The site on this target, zinc finger protein 346 from Hymenochirus (possibly a single domain of it), poses a problem of mixed chemistry: an antibody Fv must fit a surface made mostly of loops, where charged, polar and hydrophobic side chains lie close together. All structures and binding effects described here are computed, and none has been measured.

Target: MADAFGSCGTAELPVGKEAVNRLIKENKHIFSDSQCKVCSAVLISESQKLAHYQSRKHANKYRRYMEIHQGEDFGLPKKLKTVS

Starting Fv: VH: DVQLQESGPSLVKPSQTLSLTCSVTGDSIDIEIWSWIRKFPGNRLEYMGFVNDNGQTDYNPSLKSRISITRDTSKNQYYLDLNSVTTEDTATYYCANVLGTYWGQGTLVTVSA VL: DIVLTQSPATLSVTPGNSVSLSCRASQSVSSDLHWYQQKSHESPRLLIKYATERLSGIPSRFSGSGSGTDFTLSINSVETEDFGMYFCQQLEQLPLTFGGGTKLEIK

Computed backbone of the complex, before any changes:
């Protein structure tokens, strides 16, 4: 699990603007300042962006997304990291 | 990077539908929310609405049911339809992502008999 | 709709001097306020996002400040390429709205 997410129920979720912006930068194919494709969320204000990416609901959906995409095997590894 | 280009007619008659296309190219285009913005004579900017790749939309209430914004993800194109235009719809039309980091060049559309 | 009032409407300045452009919102927009520059025959260019965050590639002479209802774009030591229109935009609530603009022109 990437450090930006952390684990559920601890201080390992992204906390604060810098951590959220780092999460977005590391996952540019699925996250932006205005949209999370994993959660199908429109996030136009900064407060919407921060609240969404810091949420446990987002973290759970992101974990499931990564498990699904890393488990697809047409010659790919079982786990993939976001390259953006 | 990301590039946007508006295309469509430069002249439309009153009561007709104004139809424009925004063609998007470049990296990471699927994660952006694409919008239409117009600039009237006199430098007034108006947000018209947006669409994302899931088909979610928002429209400025000032345009009510006259506006439709749609997409064709296979072509990386987004469309504006504005029905029942009047001379007050004469403006330069821009496509842009909703946060304003990418803009097309703009296209002047004149509504005139 | 949130109304953004920009003042002054026109600002005449000699290159090398510093200026401040005002944007006032009819209700709080928190820090969800963007600043754009638009030169003649060009598209708008985003200078400052979220009231204070300068975009990559924007000269450091541009800075933004404020929150809530009162926002300022400052340009230290104006250069000739800075002349043109400046717009604020709020992104706190839909519909998104723009200010009426400030024209920055040579004195």
């Amino acid at each position: 699990m990437a450090d930006a997410f952390g684990s559920c129920g601890t201080a390992e979720l992204p906390v604060g603007k810098e951590a959220v912006n780092r999460l977005i930068k590391e996952n540019k194919h699925i996250f932006s300042d205005s949209q999370c494709k994993v959660c199908s969320a429109v996030l136009i204000s900064e407060s919407q962006k921060l609240a969404h990416y810091q949420s446990r609901k987002h973290a759970n959906k992101y974990r499931r997304y990564m498990e699904i995409h890393q488990g697809e095997d047409f010659g790919l590894p079982k786990k993939l990291k976001t390259v953006s | 990077d990301v590039q946007l280009q508006e295309s469509g007619p430069s002249l439309v008659k009153p009561s007709q539908t104004l139809s424009l296309t925004c063609s998007v190219t470049g990296d990471s285009i699927d994660i952006e929310i694409w919008s239409w913005i117009r600039k009237f004579p006199g430098n007034r900017l108006e947000y018209m609405g947006f669409v994302n790749d899931n088909g979610q939309t928002d429209y400025n209430p000032s345009l009510k049911s006259r506006i439709s914004i749609t997409r064709d993800t296979s072509k990386n194109q987004y469309y504006l339809d504005l029905n029942s235009v009047t001379t007050e719809d004469t403006a330069t039309y821009y496509c842009a992502n909703v946060l304003g980091t990418y803009w097309g060049q703009g296209t002047l559309v004149t509504v005139s008999a | 709709d949130i109304v953004l009032t920009q003042s002054p409407a026109t600002l005449s300045v000699t290159p090398g001097n510093s200026v401040s452009l005002s944007c006032r919102a009819s209700q709080s927009v928190s820090s969800d306020l963007h600043w754009y520059q638009q030169k003649s025959h060009e598209s708008p260019r985003l200078l400052i996002k979220y009231a204070t965050e300068r975009l990559s590639g924007i000269p450091s002479r541009f800075s933004g400040s404020g929150s809530g209802t009162d926002f300022t774009l400052s340009i230290n030591s104006v250069e000739t390429e800075d002349f043109g229109m400046y717009f604020c935009q709020q992104l706190e609530q839909l519909p998104l709205t723009f200010g009426g603009g400030t024209k920055l022109e040579i004195k």

Numbering runs sequentially along each chain. Binder residues are marked VH or VL, and unmarked residues belong to the target. The starting Fv, which the prediction cannot place reliably, is the first incumbent.

In round 1, VH I33T/V98L ranks far better and becomes the incumbent. A defined complex appears, with VH Thr33 in CDR-H1 hydrogen-bonded to Ser34 and VH Leu98 in CDR-H3 grazing Ser34 and Ile44. Threonine supplies a hydroxyl that isoleucine lacks, which plausibly suits this polar spot, although neither edit is tested alone.

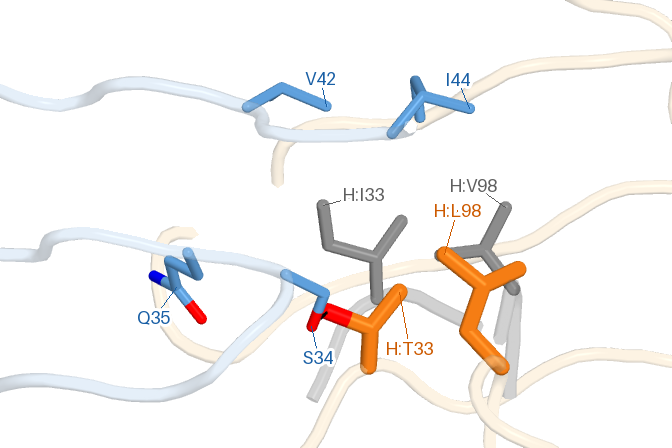
VH I33T/V98L near Ser34 and Ile44, with old side chains gray, new ones orange and target residues blue. Dashes in these pictures mark polar contacts in a single prediction; only those that persist from model to model count as bonds in the text.

Round 2, VH I31V/D53I, is predicted to bind far worse. In the incumbent, VH Ile31 makes a backbone-to-backbone hydrogen bond with Lys28 and nestles against His29, Ile30, Phe31, Ser32, Gln35 and Lys37. VH Asp53 in CDR-H2 forms a salt bridge with Lys37 and a backbone hydrogen bond to Gln35. Shortening the first and removing the second's charge could each explain why the pose becomes uncertain.

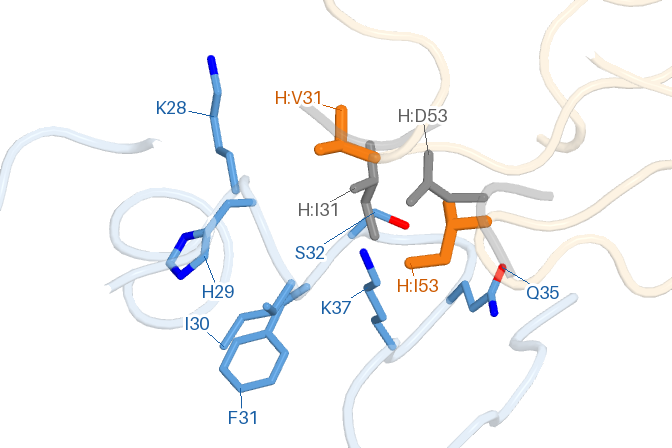
VH I31V/D53I beside target residues Lys28 to Ser32, Gln35 and Lys37.

Round 3 combines VH I29E/Q56N with VL E92R and ranks far worse, yielding no dependable complex. VH Gln56 hydrogen-bonds to the Ser40 backbone and rests on Val42, which a shorter asparagine may not reach. The other edits alter charge at light contacts, VH Ile29 with Lys28 and His29, and VL Glu92 with Ile44 and Ser45.

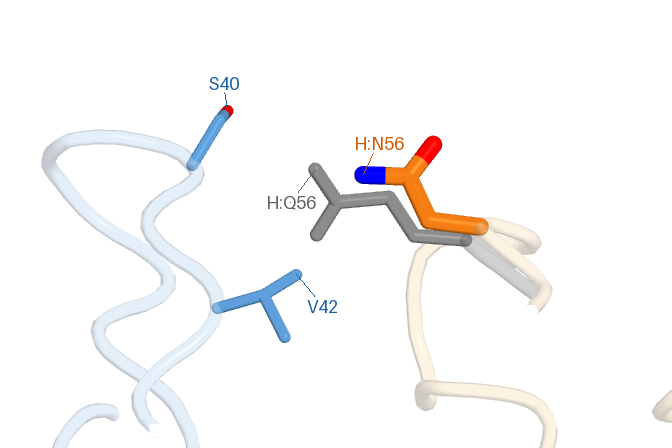
VH Q56N overlaid on the incumbent's pose, with Ser40 and Val42.

VH D53Y with VL D32Q, in round 4, is expected to reduce affinity sharply. Tyrosine cannot replace the salt bridge to Lys37. VL Asp32 in CDR-L1 lies against Ser45 and hydrogen-bonds to the Glu46 backbone, a geometry that the longer glutamine may miss. The Fv is no longer reliably placed.

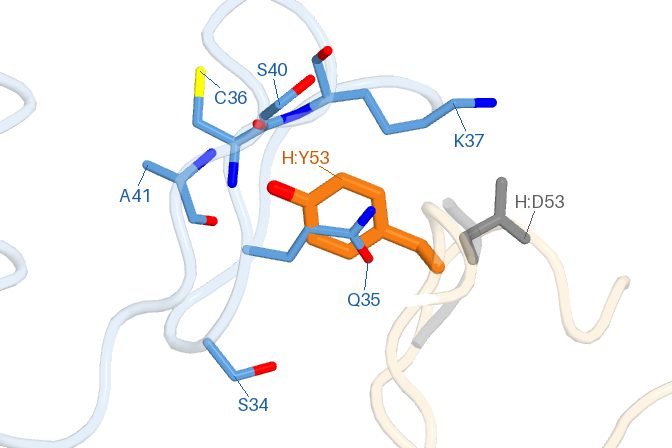
VH D53Y overlaid on the incumbent's pose, near Gln35, Lys37 and Ser40.

Round 5 tests VH N54D alone, which is computed to be strongly unfavorable. VH Asn54 in CDR-H2 hydrogen-bonds to Gln35 and Ser40 and touches Lys37. Aspartate keeps the shape but gives up the amide's hydrogen-bond donor. With the pose unresolved, the contacts do not establish why it fares so poorly in this background.

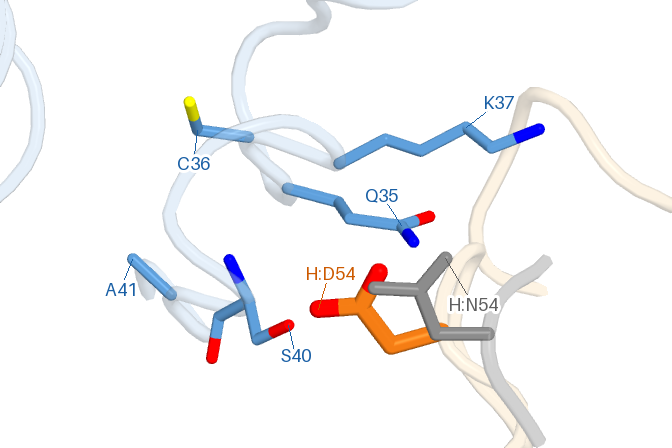
VH N54D overlaid on the incumbent's pose, beside Gln35, Lys37 and Ser40.

In round 6, VH I31A with VL D32S ranks far worse. Alanine removes most of the side chain that fills the loop around Phe31, and serine may be too short for the Glu46 backbone. Either change could cost the Fv its defined position.

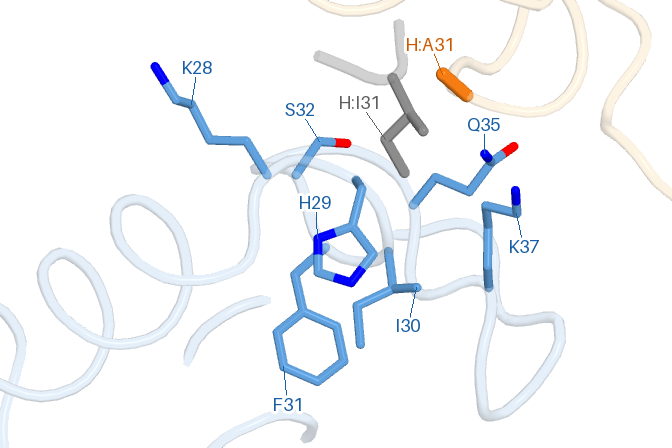
VH I31A with Lys28 to Ser32, Gln35 and Lys37.

Round 7, VH N54D/L99Q with VL L91K, is predicted to bind better and becomes the incumbent. VH Asp54 retains the hydrogen bond to Gln35 and adds a second salt bridge to Lys37, while both VH Asp54 and VH Gln56 go without the earlier bonds to Ser40. VH Gln99 brushes Asp33 and VL Lys91 brushes Ile44 and Ser45, just as the leucines did. Given round 5, the aspartate evidently depends on one or both companion edits, for reasons their contacts do not reveal.

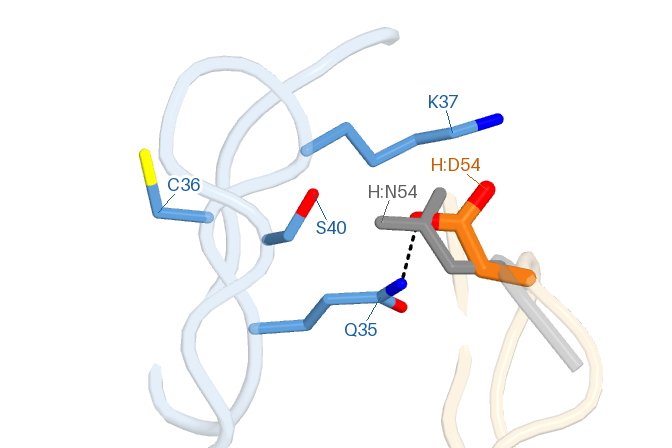
VH N54D with Gln35, Cys36, Lys37 and Ser40.

For round 8, VH I31L/T33Y/D54R is computed to be highly unfavorable, and no trustworthy pose remains. Leucine reshapes the contact with the Phe31 loop, tyrosine puts a large ring where threonine bonds to Ser34, and arginine brings positive charge toward Lys37. Any of these could be responsible.

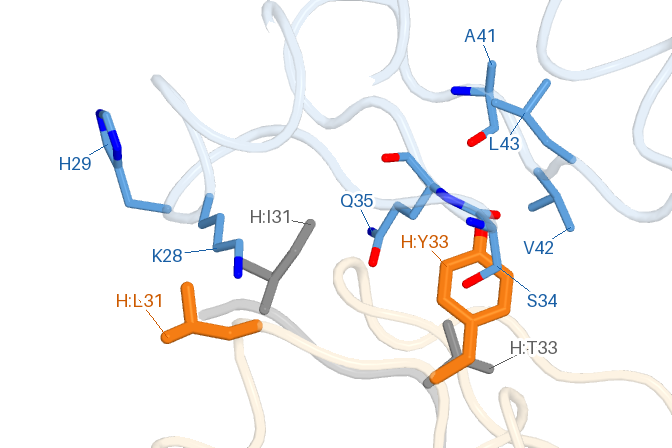
VH I31L/T33Y overlaid on the incumbent's pose, near Lys28, His29, Ser34 and Gln35.

VL E92F/L94W ranks far worse in round 9. In CDR-L3, VL Leu94 sits against Ile44, while VL Glu92 only skims Ile44 and Ser45. Two aromatic rings may crowd this small hydrophobic patch, and the docking becomes uncertain.

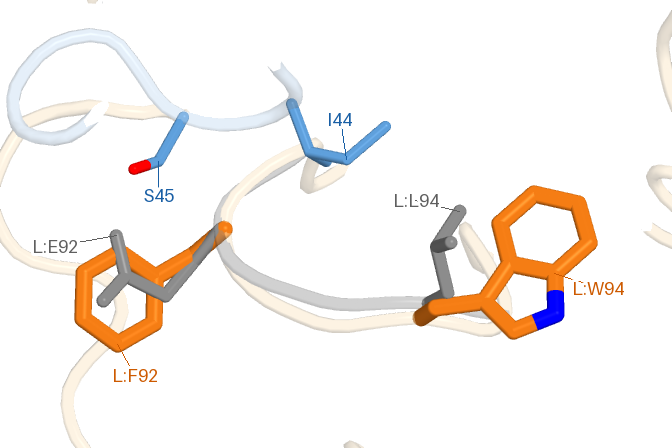
VL E92F/L94W overlaid on the incumbent's pose, with Ile44 and Ser45.

Round 10, VH N52G with VL D32N/Y50W, is expected to reduce affinity greatly. Glycine removes the side chain with which VH Asn52 leans on Gln35, and asparagine neutralizes VL Asp32 beside the Glu46 backbone. Tryptophan replaces VL Tyr50 of CDR-L2, which both touches and hydrogen-bonds to Glu46. Without a reliable complex, the effects cannot be separated.

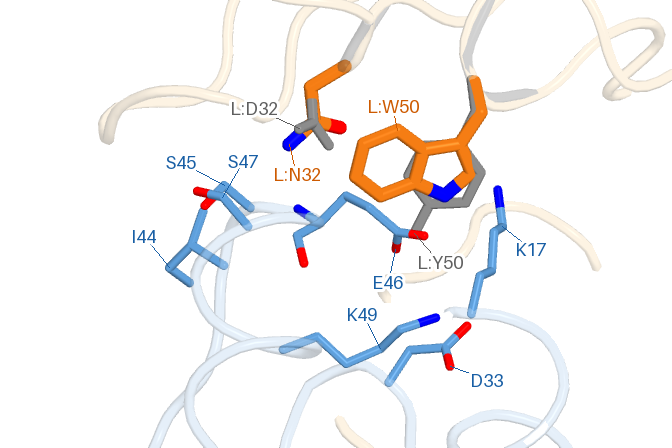
VL D32N/Y50W overlaid on the incumbent's pose, near Lys17, Ser45, Glu46 and Lys49.

In round 11, VH N52D with VL Y50F/L96T is predicted to bind much worse, again without a settled pose. Phenylalanine lacks the hydroxyl for Glu46, aspartate adds a third consecutive acid to CDR-H2, and threonine shrinks VL Leu96, a marginal contact with Ile44.

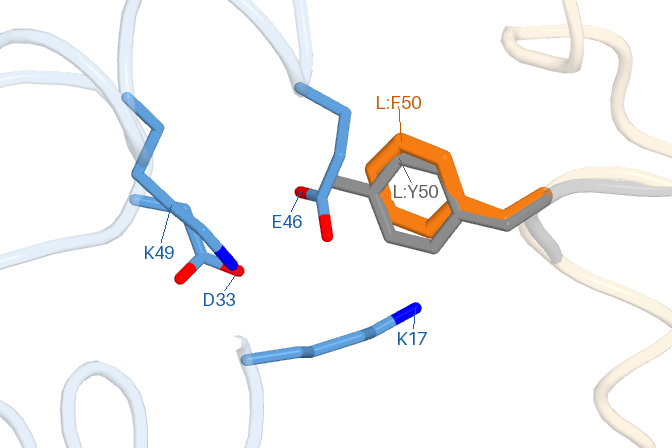
VL Y50F overlaid on the incumbent's pose, with Lys17, Asp33, Glu46 and Lys49.

Round 12 pairs VH Q56F with VL D32L and ranks far worse. Phenylalanine may be too bulky where VH Gln56 meets Val42, and leucine has no polar group for the Glu46 backbone. The prediction cannot place this variant securely.

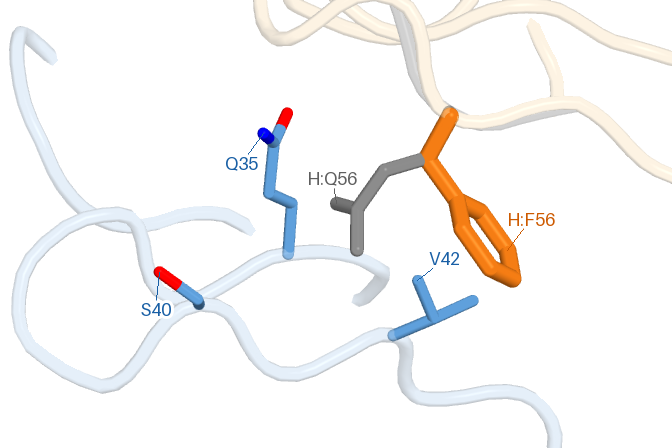
VH Q56F overlaid on the incumbent's pose, near Gln35, Ser40 and Val42.

VL Y50W alone, in round 13, is computed to be strongly unfavorable. Tryptophan still lies against Glu46, but the hydrogen bond disappears and the pose shifts. This suggests that tyrosine's size, its hydroxyl or both suit the position, and the edit may account for round 10 as well.

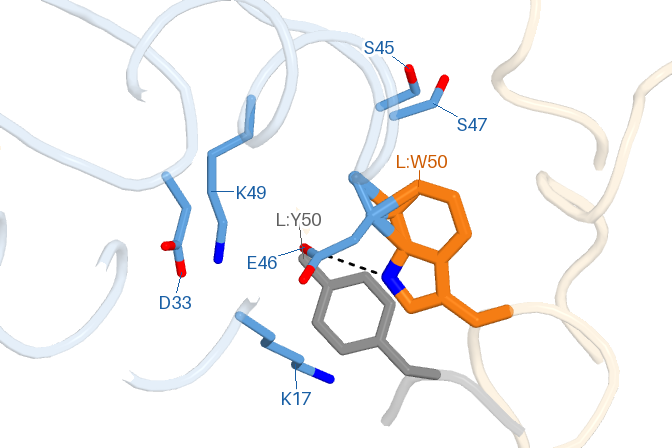
VL Y50W with Lys17, Ser45, Glu46 and Lys49.

Round 14, VH T33R with VL L96R, ranks far worse and leaves the binding mode unclear. Long, charged side chains replace the compact threonine at Ser34 and the leucine near Ile44, where there is probably little room for them.

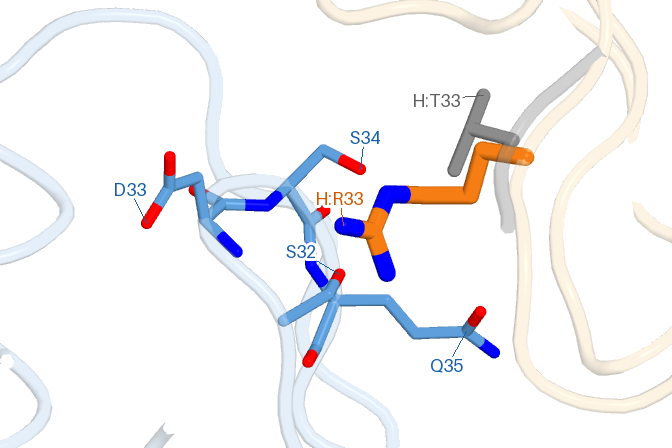
VH T33R overlaid on the incumbent's pose, beside Ser32, Asp33, Ser34 and Gln35.

In round 15, VH G26S is expected to enhance affinity and becomes the incumbent. Neither glycine nor serine makes a persistent target contact at this CDR-H1 position, but nearby VH Ile29 now settles against His29. Serine may act indirectly, by restricting the loop's backbone.

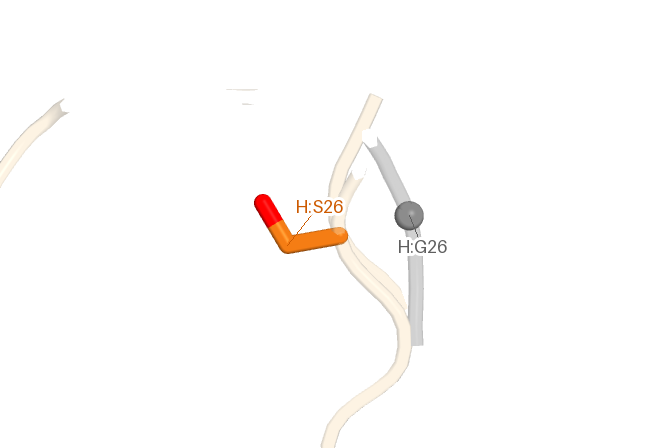
VH G26S, with the earlier binder overlaid on the new pose and no target residue near enough to draw.

Round 16, VH I29K/D53G with VL L96I, is predicted to bind far worse, and the pose loses definition. Lysine puts a charge where VH Ile29 meets His29, glycine removes a salt bridge to Lys37, and isoleucine reshapes a faint contact with Ile44.

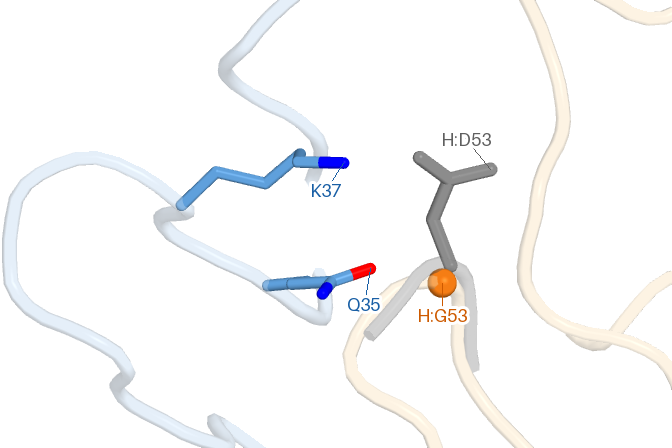
VH D53G overlaid on the incumbent's pose, with Gln35 and Lys37.

The best design overall is the round 15 incumbent, carrying VH G26S/I33T/N54D/V98L/L99Q and VL L91K. It ranks far better than the start, and its interface is predicted with confidence.

Final Fv: VH: DVQLQESGPSLVKPSQTLSLTCSVTSDSIDIETWSWIRKFPGNRLEYMGFVNDDGQTDYNPSLKSRISITRDTSKNQYYLDLNSVTTEDTATYYCANLQGTYWGQGTLVTVSA VL: DIVLTQSPATLSVTPGNSVSLSCRASQSVSSDLHWYQQKSHESPRLLIKYATERLSGIPSRFSGSGSGTDFTLSINSVETEDFGMYFCQQKEQLPLTFGGGTKLEIK

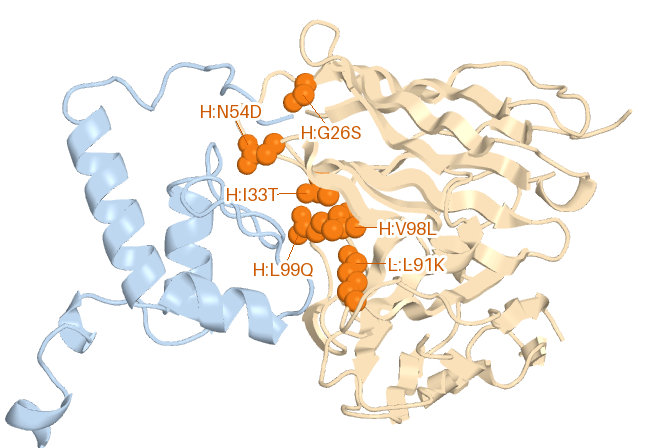
The whole final complex, with the target pale blue, the binder pale orange and side chains that differ from the start as orange spheres.

For this target, the predictions favor a CDR-H1 that fits the loop from Lys28 to Lys37, with VH Ile31 filling it, VH Ile29 against His29, a small hydroxyl-bearing VH Thr33 for Ser34, and serine at VH 26. They favor acids opposite the target's lysines: VH Asp53 and VH Asp54 at Lys37, the latter only alongside its round 7 companions, and the unedited VH Asp30 at Lys28 and VL Glu53 at Lys17. VH Asn52 supports Gln35, while VH Phe50, VH Gln56 and VL Leu94 cover the patch formed by Val42 and Ile44. At Glu46, they favor VL Asp32 for the backbone and VL Tyr50 alongside, although the final model shows only close contact for that tyrosine, without its earlier hydrogen bond.

They argue against tryptophan at VL 50 and against VH N54D on its own. With less certainty, because the edits come in groups, they also disfavor reshaping VH Ile31, removing the acid at VH 53 or VL 32, and placing bulky side chains against Ser34, Val42 or Ile44.